# Substitutions in an antibody against a Thermococcus GINS protein

The target is a DNA replication complex GINS family protein from an unclassified Thermococcus, or possibly one domain of it.

Target sequence: MSEPFVPVKFLVSVGDYKEGMMYLIEPEVAKVLWTVGAVEVIDEIGKMVGEVDRAVMEEKESEPLTELPKNLYERAEFWIWYTEEYIRRNSRRAPVDDINVRLAKLANLKKKLRTLRAIRLRKILTTAMLRPHSDGILARLTPEEAEVYEYLSTVVERWLG

Starting antibody Fv, heavy and light variable domains: VH: DVQLQQSGAELVRPGASVKLSCKASGYTGEDIMFHWVKQTPVHGLEWIGAIIMELGILAYSQKFKGKATKTADKSSSTAYMELRSLTSEDSAVYYCTIWNFNTNDFAYWGQGTLVTVSS VL: DIVMTQSPKSMSMSVGERVTLSCKASENINNGISWYQQKPEQSPKLLIYGDSDRHTGVPDRFTGSGSATDFTLTLSSVQAEDLADYYCGQDYHLPKTFGAGTKLELK

Predicted structure:
């Protein structure tokens, strides 16, 4: 189970969660409960865009990899999922302005996230070239990035001998 | 095809308890969300609650909290509902149904279980 | 809770007539409405979901339509086998709620 980071308001009581109260819950649970109508998701895609944008700017200004906010990629993936599903369920009936604003935020988040991944990948590649299998970089990598780094380190060592 | 087989009719006395079952077959999704619905002539169709089998999550209508206890057996794809402290107001047909996550509706219904509470 | 108001309570029709059933939600449910058919001593059967999509095997004569809070189920030409109670239900929020039903009778 992932960390509980999705803000929701319960529309009915579910287990120990009380109707009418707000909680942070795990994204896996939030997806199911929102799909069936048990919760209202408090939409934070705008906040997520701002966080990713700040991470991009900090990454551009830093030669070494920056330390990302906790679970940044996982949180961004949830807001992409939520916004895509909201649009899919509501595109025929919701006000056009609401859908267009959500589409704009979604596109912006995806673009900024791709930018961040690209900048960090360049730094990961460079580090694998110069310092393969270094422990010093690991604290600044996500688990996915750490796997990429170790694979690249192995390739580099084999190639250079 | 998805099929839901519910337990048979119950004739019970006031104050007793009854445990209803609903077995799903032919369901191929990753998670099964069973819902229970009560039907009476006076109140029509009333949602009681749900259980999400994989997550072990229970949702309740506040009206039925304390009256209905829901459990499930993942290995047999069977949901159970126990009705306690029965009164004549609990006499009804009880349906189980499975939520379709692709269409967001109740596509699959059991045949219903008639519960009759009589003195 | 979202209240679903269904009308009429009942109607009598001849085979081949066009029938329109109404369902009104107490708040915006987007396209989260479904229509069910229930024949005597049977469980409900899904006809329409997502306001206008037919469930597999449902004849073309059943058409769902509507907007936000006002929804209709139309039978273009009633058949004898269409004798049943018809319910709308909202799938937008828990608790799931249903209309009181419309009884369709022949003659």
């Amino acid at each position: 189970m992932s960390e509980p980071f999705v803000p929701v308001k319960f529309l009915v009581s579910v287990g120990d969660y009380k109707e009418g109260m707000m909680y942070l819950i795990e994204p896996e649970v939030a997806k199911v409960l929102w799909t069936v109508g048990a919760v209202e998701v408090i939409d934070e895609i705008g906040k997520m865009v701002g966080e990713v944008d700040r991470a991009v700017m900090e990454e551009k200004e830093s030669e070494p990899l920056t330390e990302l906010p906790k679970n940044l990629y996982e949180r961004a993936e949830f807001w992409i999922w939520y916004t895509e599903e909201y649009i899919r369920r509501n595109s025929r009936r919701a006000p056009v302005d609401d859908i267009n604003v959500r589409l704009a935020k979604l596109a912006n988040l995806k673009k900024k996230l791709r930018t961040l991944r690209a900048i960090r990948l360049r730094k990961i590649l460079t580090t694998a070239m110069l310092r393969p299998h270094s422990d010093g970089i690991l604290a600044r990598l996500t688990p996915e990035e750490a796997e990429v780094y170790e694979y690249l380190s192995t390739v580099v060592e084999r190639w250079l001998g | 095809d998805v099929q839901l087989q519910q337990s048979g009719a119950e004739l019970v006395r006031p104050g007793a308890s009854v445990k209803l079952s609903c077995k799903a077959s032919g369901y191929t999704g990753e998670d099964i969300m069973f819902h229970w619905v009560k039907q009476t002539p006076v109140h029509g169709l009333e949602w009681i609650g749900a259980i999400i089998m994989e997550l072990g999550i229970l949702a309740y209508s506040q009206k039925f909290k304390g009256k209905a206890t829901k459990t499930a057996d993942k290995s047999s794809s069977t949901a159970y509902m126990e009705l306690r402290s029965l009164t004549s107001e609990d006499s009804a047909v009880y349906y189980c149904t499975i939520w379709n996550f692709n269409t967001n509706d109740f596509a699959y219904w059991g045949q219903g279980t008639l519960v009759t509470v009589s003195s | 809770d979202i209240v679903m108001t269904q009308s009429p309570k009942s109607m009598s029709m001849s085979v081949g007539e066009r029938v329109t059933l109404s369902c009104k939600a107490s708040e915006n449910i987007n396209n989260g409405i479904s229509w069910y058919q229930q024949k005597p001593e049977q469980s409900p059967k899904l006809l329409i979901y997502g306001d206008s999509d037919r469930h597999t095997g449902v004849p073309d004569r059943f058409t769902g339509s509507g907007s936000a809070t006002d929804f209709t189920l139309t039978l273009s030409s009633v058949q004898a086998e269409d004798l049943a109670d018809y319910y709308c239900g909202q799938d937008y929020h828990l608790p799931k709620t249903f209309g009181a039903g419309t009884k369709l009778e022949l003659k």

Residues are numbered sequentially along each chain, without an antibody numbering scheme. Nothing here has been assayed: all structures and effects on binding are a model's predictions.

## The site

The site on the target has a largely hydrophobic part, formed by a loop from Leu11 to Gly15, the helical residues Val29, Val32, Leu33, Thr35 and Val36, and the following Gly37 and Ala38. Its polar part includes Arg89 and Asn90 in a helix and Arg92 and Arg93 in the next loop.

In the starting design, heavy CDR-H2 and CDR-H3 cover the helical valines, while heavy Leu58 and Tyr60 form backbone hydrogen bonds with target Gly15 and Ser13. Light CDR-L3 lies against Leu11, Val12, Gly37 and Ala38, and light CDR-L1 and CDR-L2 face the arginines.

Each variant is made from and compared with the baseline, the best design up to that point.

## Light Gly32 to Asp

This CDR-L1 substitution is predicted to be beneficial. The glycine has no lasting contact with the target, whereas the aspartate forms a salt bridge with target Arg89. The backbone of light Asp91 also gains a hydrogen bond to that arginine. Supplying a negative charge beside a positive one is the likely source of the gain, and the variant becomes the baseline.

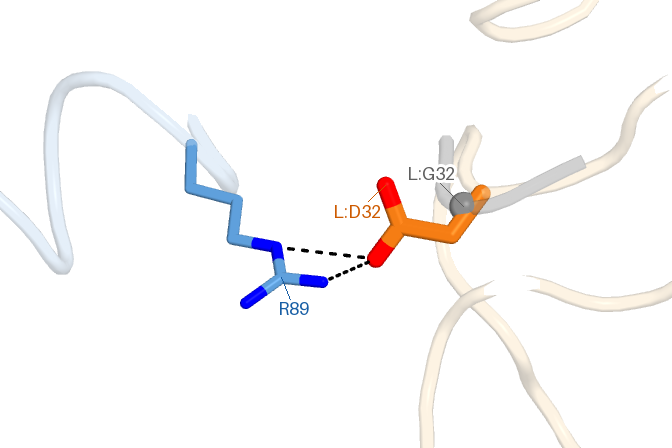
Light Gly32 to Asp beside target Arg89, with the old side chain in gray, the new one in orange and target residues in blue. In every panel, a dashed line is a polar contact in that particular model; some don't hold up in repeat predictions, and the text doesn't count them.

## Heavy Leu58 to Glu and light Asn31 to Gly

Together, these substitutions are predicted to be beneficial. Heavy position 58, in CDR-H2, keeps its hydrogen bond to target Gly15, which runs between backbones and needs no particular side chain. In CDR-L1, light Asn31 rests against target Arg92 and Arg93 and hydrogen-bonds to the latter, while glycine only grazes Arg93.

Elsewhere, heavy Leu55, Ile57 and Phe101 gain contacts with target Val29, Val14 and Thr35, respectively. Closer hydrophobic packing may outweigh the lost polar contact, but neither substitution can be credited alone. Both are carried forward.

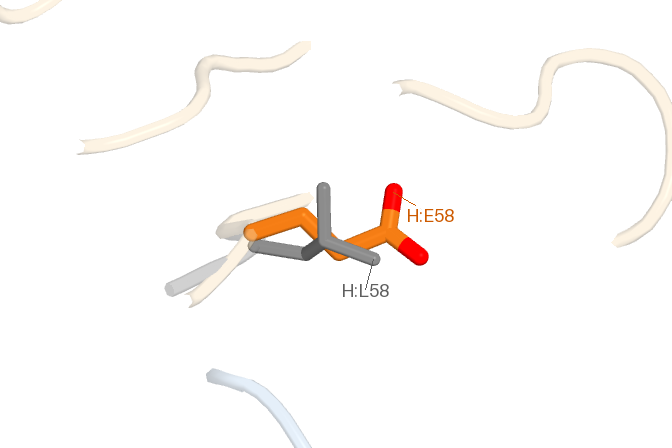
Heavy Leu58 to Glu, with no target residue near enough to be drawn.

## Light His93 to Phe

The predicted effect of this CDR-L3 substitution is deleterious. Histidine lies against target Leu11, and phenylalanine keeps that contact while reaching Glu40. Light Asp51 also gains a salt bridge with target Arg92. A nonpolar ring may be a poor neighbor for the Glu40 carboxylate, although the contacts do not clearly explain the loss. His93 stays.

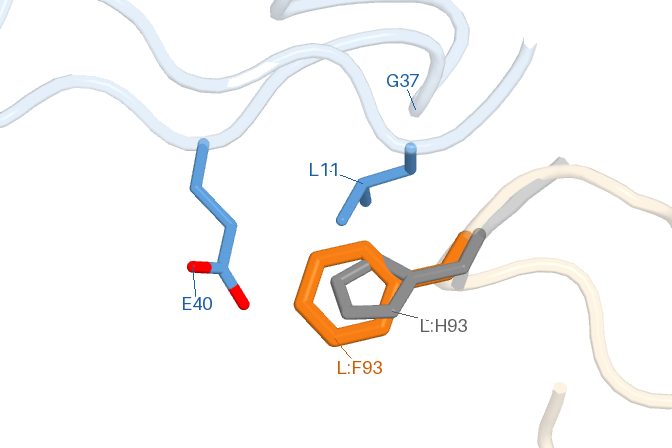
Light His93 to Phe with target Leu11, Gly37 and Glu40.

## Heavy Asn104 to Val

Here the substitution is predicted to be neutral. The asparagine, in CDR-H3, only brushes target Thr35 and Arg89, and valine makes no persistent contact. Such a marginal interaction probably contributes little, and the baseline is unchanged.

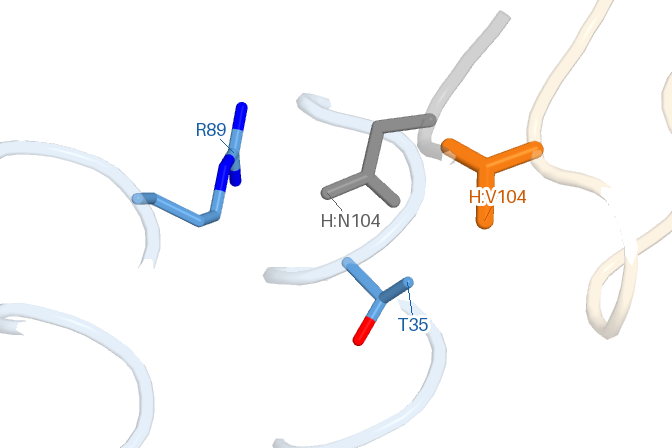
Heavy Asn104 to Val near target Thr35 and Arg89.

## Heavy Phe106 to Arg

This CDR-H3 substitution is predicted to be strongly beneficial. Neither phenylalanine nor arginine makes a stable contact with the target, so the contacts do not explain the gain. Exchanging an aromatic ring for a long, charged side chain might alter the shape of the loop or the pairing of the heavy and light domains, but that is conjecture. Arg106 joins the baseline.

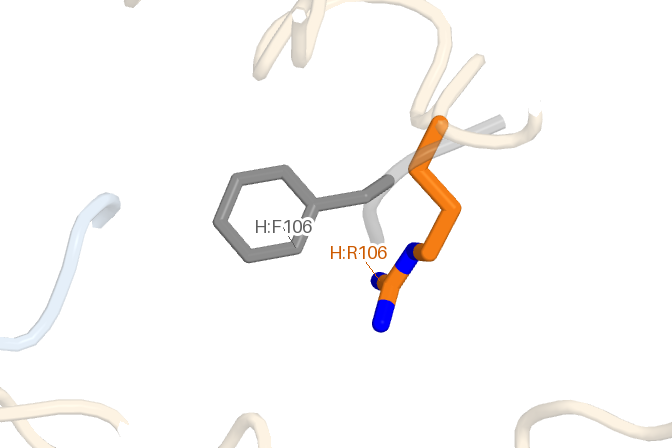
Heavy Phe106 to Arg, with no target residue within drawing range.

## Heavy Ile52 to Met and light Gly31 to Phe

The pair is predicted to be strongly deleterious. Heavy Ile52, in CDR-H2, sits lightly against target Val32, Leu33 and Val36, while methionine presses on Leu33. Light Phe31 lies along target Arg92 and Arg93, where glycine makes only slight contact.

Both new residues thus touch the target, but heavy Trp99 loses its contact with Val36 and heavy Phe101 loses Val32. The added contacts seem to come at the expense of CDR-H3 packing, though either substitution could be responsible. Neither is kept.

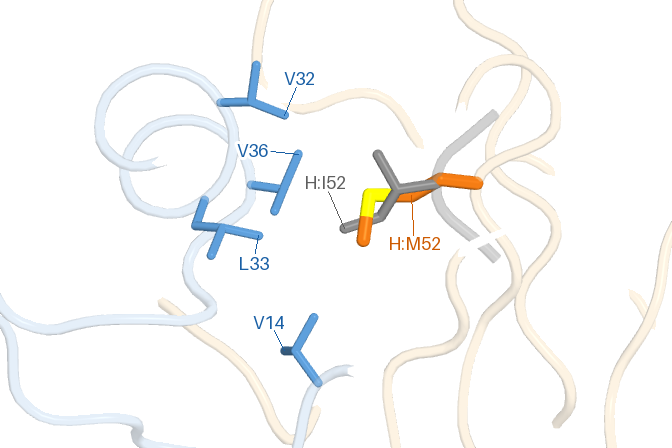
Heavy Ile52 to Met among target Val14, Val32, Leu33 and Val36.

## Heavy Leu55 to Phe and light Gly31 to Glu

A deleterious effect is predicted for this combination. Heavy Leu55, in CDR-H2, covers target Val32 and Leu33; phenylalanine keeps Val32 but trades Leu33 for Val29. Light Glu31 forms salt bridges with target Arg92 and Arg93.

The charges are complementary, yet exposed salt bridges often return little once displaced water and lost flexibility are paid for. The ring may also fit the helix less well than leucine. These effects cannot be separated, and the baseline stands.

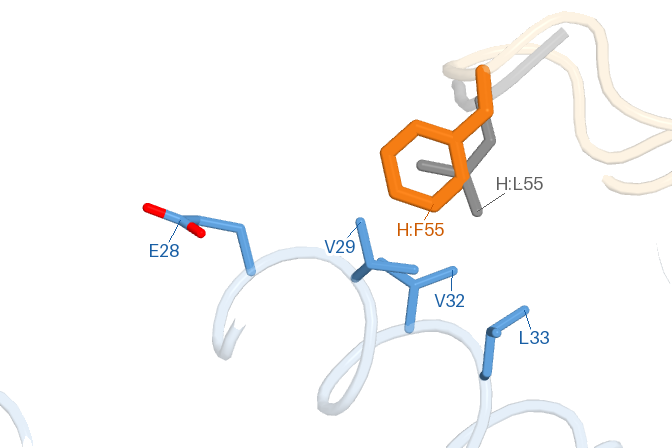
Heavy Leu55 to Phe with target Glu28, Val29, Val32 and Leu33.

## Light Asp53 to Thr

This CDR-L2 substitution is predicted to be neutral. Although Asp53 pairs with target Arg92 in the starting design, it has no steady partner in the baseline, and neither does threonine. Light Asn30 loses its hydrogen bond to target Asn90 without evident cost. The charge at position 53 appears dispensable, but the variant offers no gain and is not adopted.

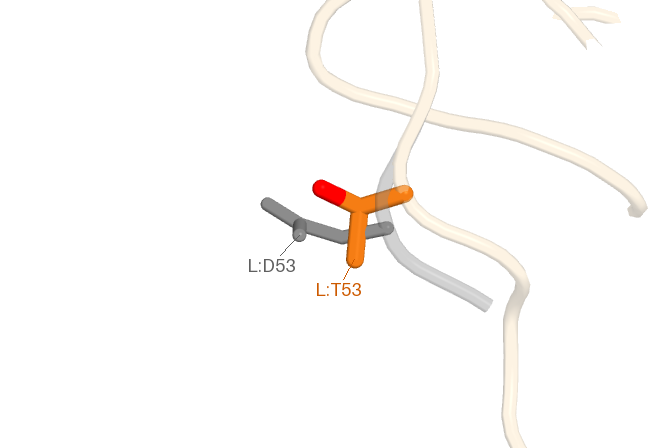
Light Asp53 to Thr, with no target residue close enough to appear.

## Light His93 to Leu

Leucine at this CDR-L3 position is predicted to be neutral. It preserves the contact with target Leu11 and adds one with Gly37. Unlike phenylalanine, it does not press against Glu40, which may be why it is tolerated. Greater hydrophobicity alone brings no apparent benefit, and histidine is retained.

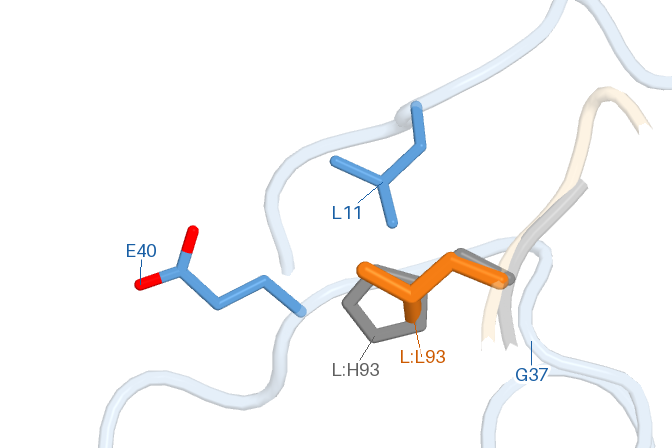
Light His93 to Leu with target Leu11, Gly37 and Glu40.

## Heavy Ala59 to Trp

The prediction for this CDR-H2 substitution is strongly deleterious. Alanine just reaches target Val12, Ser13 and Val14, whereas tryptophan packs against Val12, Val14, Leu33 and Ala38. Light CDR-L2 also gains contacts with target Arg92 and Arg93.

However, the flanking heavy Glu58 and Tyr60 lose their backbone hydrogen bonds to Gly15 and Ser13, and heavy Trp47 loses contact with Val12. The bulky indole probably wedges the backbones apart, and its own packing does not compensate. Ala59 remains.

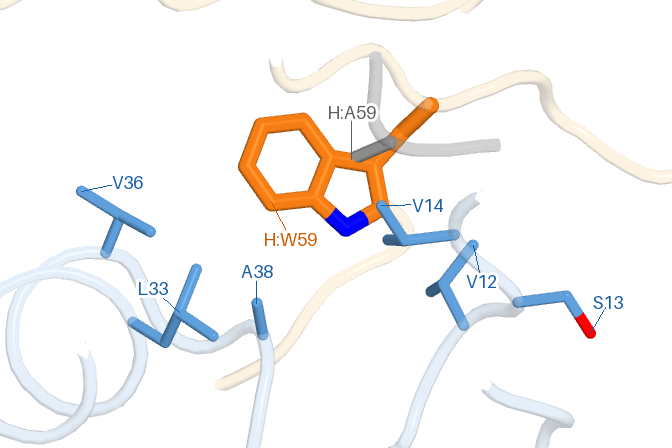
Heavy Ala59 to Trp with target Val12, Ser13, Val14, Leu33, Val36 and Ala38.

## Heavy Ile52 to Asn

On its own, this substitution is predicted to be strongly deleterious. Asparagine lies against target Val32, placing a polar amide where isoleucine skims a hydrophobic surface. Heavy Ile57 gains target Val29, and light Gly50 and Asp53 gain polar contacts with the arginines, but light Asn30 no longer packs against Asn90.

As in the Met52 variant, heavy Trp99 loses Val36 and heavy Phe101 loses Val32. This suggests that the branched, nonpolar isoleucine helps seat CDR-H3 on the helix despite its own faint contacts. It is kept.

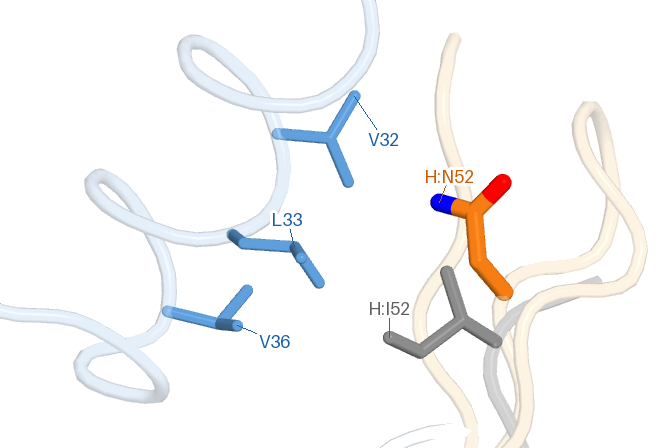
Heavy Ile52 to Asn facing target Val32, Leu33 and Val36.

## Light Leu94 to Ile

This CDR-L3 substitution is predicted to be strongly deleterious. Leucine nestles against target Val12, Gly37 and Ala38, and its backbone hydrogen-bonds to that of Gly37. Isoleucine retains only the Val12 contact. Heavy Trp99 and Phe101 lose Val36 and Val32, respectively, and light Asn30 loses its packing against Asn90.

Isoleucine has the same size as leucine but branches nearer the backbone, which may prevent the close approach to Gly37. The baseline keeps leucine.

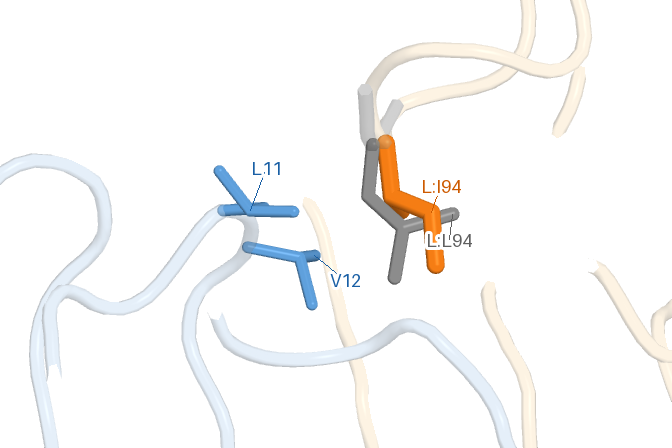
Light Leu94 to Ile near target Leu11 and Val12, with the old binder superimposed on the new pose.

## Light Gly50 to Arg and light Leu94 to Ile

The combined effect is predicted to be strongly deleterious. In CDR-L2, Gly50 grazes target Arg92; arginine forms a backbone hydrogen bond to it but brings positive charge to an already basic region. Ile94 now contacts target Val12, Val36, Gly37 and Ala38, yet still lacks the backbone bond to Gly37. Light Pro95 loses Val12, and light Asn30 loses its packing against Asn90.

Since Ile94 alone is predicted to cause a large loss, the effect of Arg50 is unresolved. Neither is carried forward.

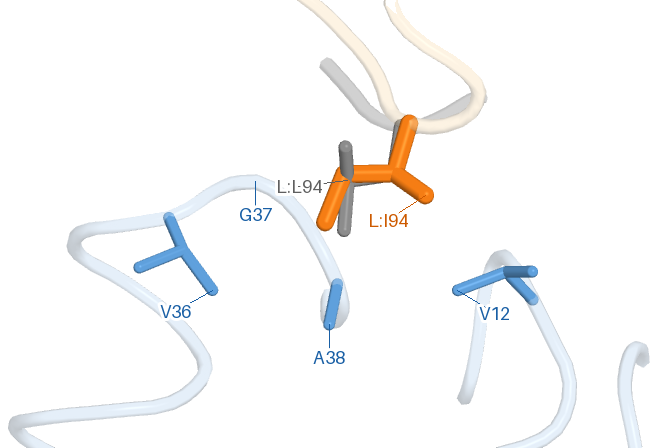
Light Leu94 to Ile with target Val12, Val36, Gly37 and Ala38.

## Heavy Trp99 to Ser and light Asp51 to Ala

These substitutions are jointly predicted to be deleterious. Heavy Trp99, in CDR-H3, covers target Val36, and light Asp51, in CDR-L2, forms salt bridges with Arg92 and Arg93. Neither small replacement maintains contact with the target. Lost hydrophobic burial, lost charge pairing or both could account for the result, and the baseline is retained.

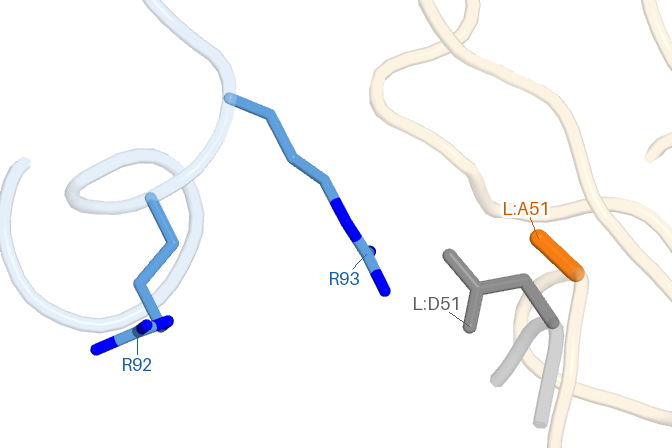
Light Asp51 to Ala near target Arg92 and Arg93.

## Heavy Ala59 to Phe and light Leu94 to Asn

This variant is predicted to be strongly deleterious. The complex cannot be modelled with confidence, so no new contacts can be assigned. Phenylalanine may crowd the Val12 to Val14 stretch of the target, as tryptophan seems to, while asparagine removes a nonpolar partner for Val12 and Ala38. The baseline takes neither substitution.

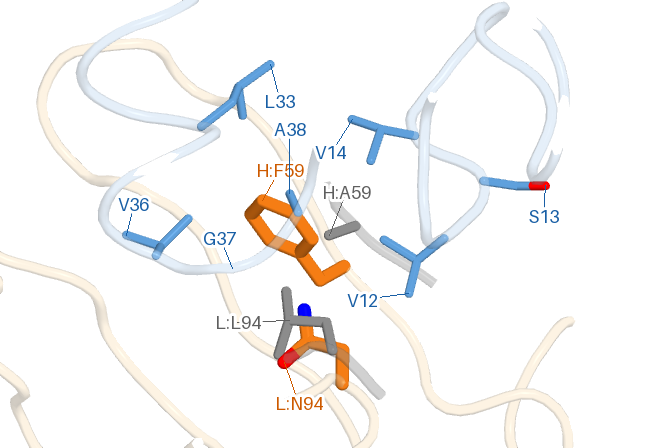
Heavy Ala59 to Phe and light Leu94 to Asn with target Val12 to Val14, Leu33 and Val36 to Ala38.

## Light Asp51 to Phe and light Leu94 to Tyr

The predicted outcome of this pair is deleterious. Phe51 gives up the salt bridges with target Arg92 and Arg93 and finds no other partner. Tyr94 contacts Val12, Val36, Gly37 and Ala38 and hydrogen-bonds to the backbone of Val36, but the bond to Gly37 disappears.

The antibody shifts on the target. Heavy Tyr60 gains contact with Gly15, light Asp1 moves away from the like-charged target Glu19, and light Asn30 lets go of Asn90. The new interactions apparently fail to repay the losses, which cannot be assigned to one substitution. The baseline holds.

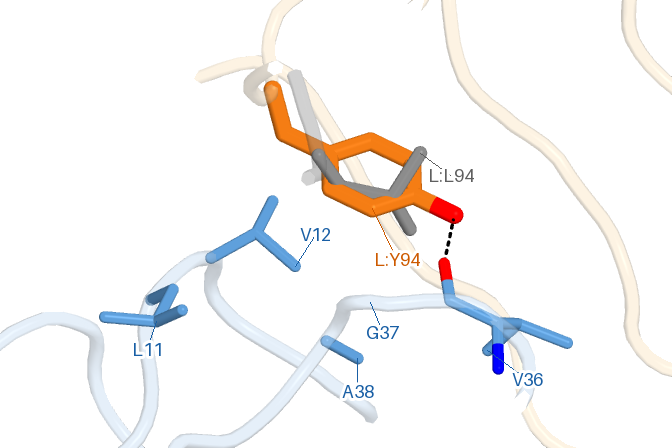
Light Leu94 to Tyr with target Leu11, Val12, Val36, Gly37 and Ala38.

## The resulting design

The best design carries light Gly32 to Asp, light Asn31 to Gly, heavy Leu58 to Glu and heavy Phe106 to Arg. It is predicted to be a large improvement on the start, and its interface is modelled with confidence.

Final sequence: VH: DVQLQQSGAELVRPGASVKLSCKASGYTGEDIMFHWVKQTPVHGLEWIGAIIMELGIEAYSQKFKGKATKTADKSSSTAYMELRSLTSEDSAVYYCTIWNFNTNDRAYWGQGTLVTVSS VL: DIVMTQSPKSMSMSVGERVTLSCKASENINGDISWYQQKPEQSPKLLIYGDSDRHTGVPDRFTGSGSATDFTLTLSSVQAEDLADYYCGQDYHLPKTFGAGTKLELK

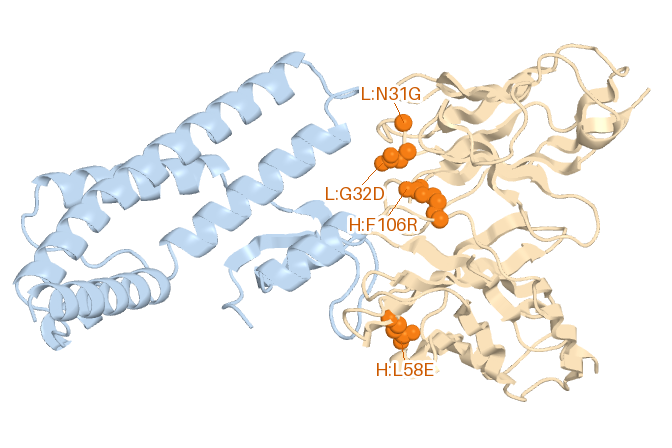
The whole final complex, with the target in pale blue, the binder in pale orange and side chains that differ from the start as orange spheres.

## What the predictions favor against this target

On the target helix, the predictions favor nonpolar cover for Val32, Leu33 and Val36, supplied by heavy Met33, Leu55, Trp99 and Phe101, with isoleucine at heavy 52 apparently supporting the fit. Along the target loop, they favor a small residue at heavy 59, leaving room for heavy 58 and 60 to bond with the Gly15 and Ser13 backbone. At light 94 they favor leucine, which fits against Val12, Gly37 and Ala38 and preserves the backbone bond to Gly37.

Near the target arginines, aspartate is favored at light 32, although its salt bridge with Arg89 is not evident in the final model. Light Asp51 pairs with Arg92 and Arg93 and seems worth keeping, though it is never replaced alone. Arginine at heavy 106 is strongly favored for reasons the contacts do not reveal. Heavy 104 and light 53 tolerate the substitutions tried, and light 93 accepts histidine or leucine.

The predictions argue against aromatic bulk at heavy 59, phenylalanine at light 93, a polar residue at heavy 52 and even the conservative change to isoleucine at light 94. Extra contacts are generally not favored when they displace the backbone hydrogen bonds or the packing of CDR-H3 against the helix.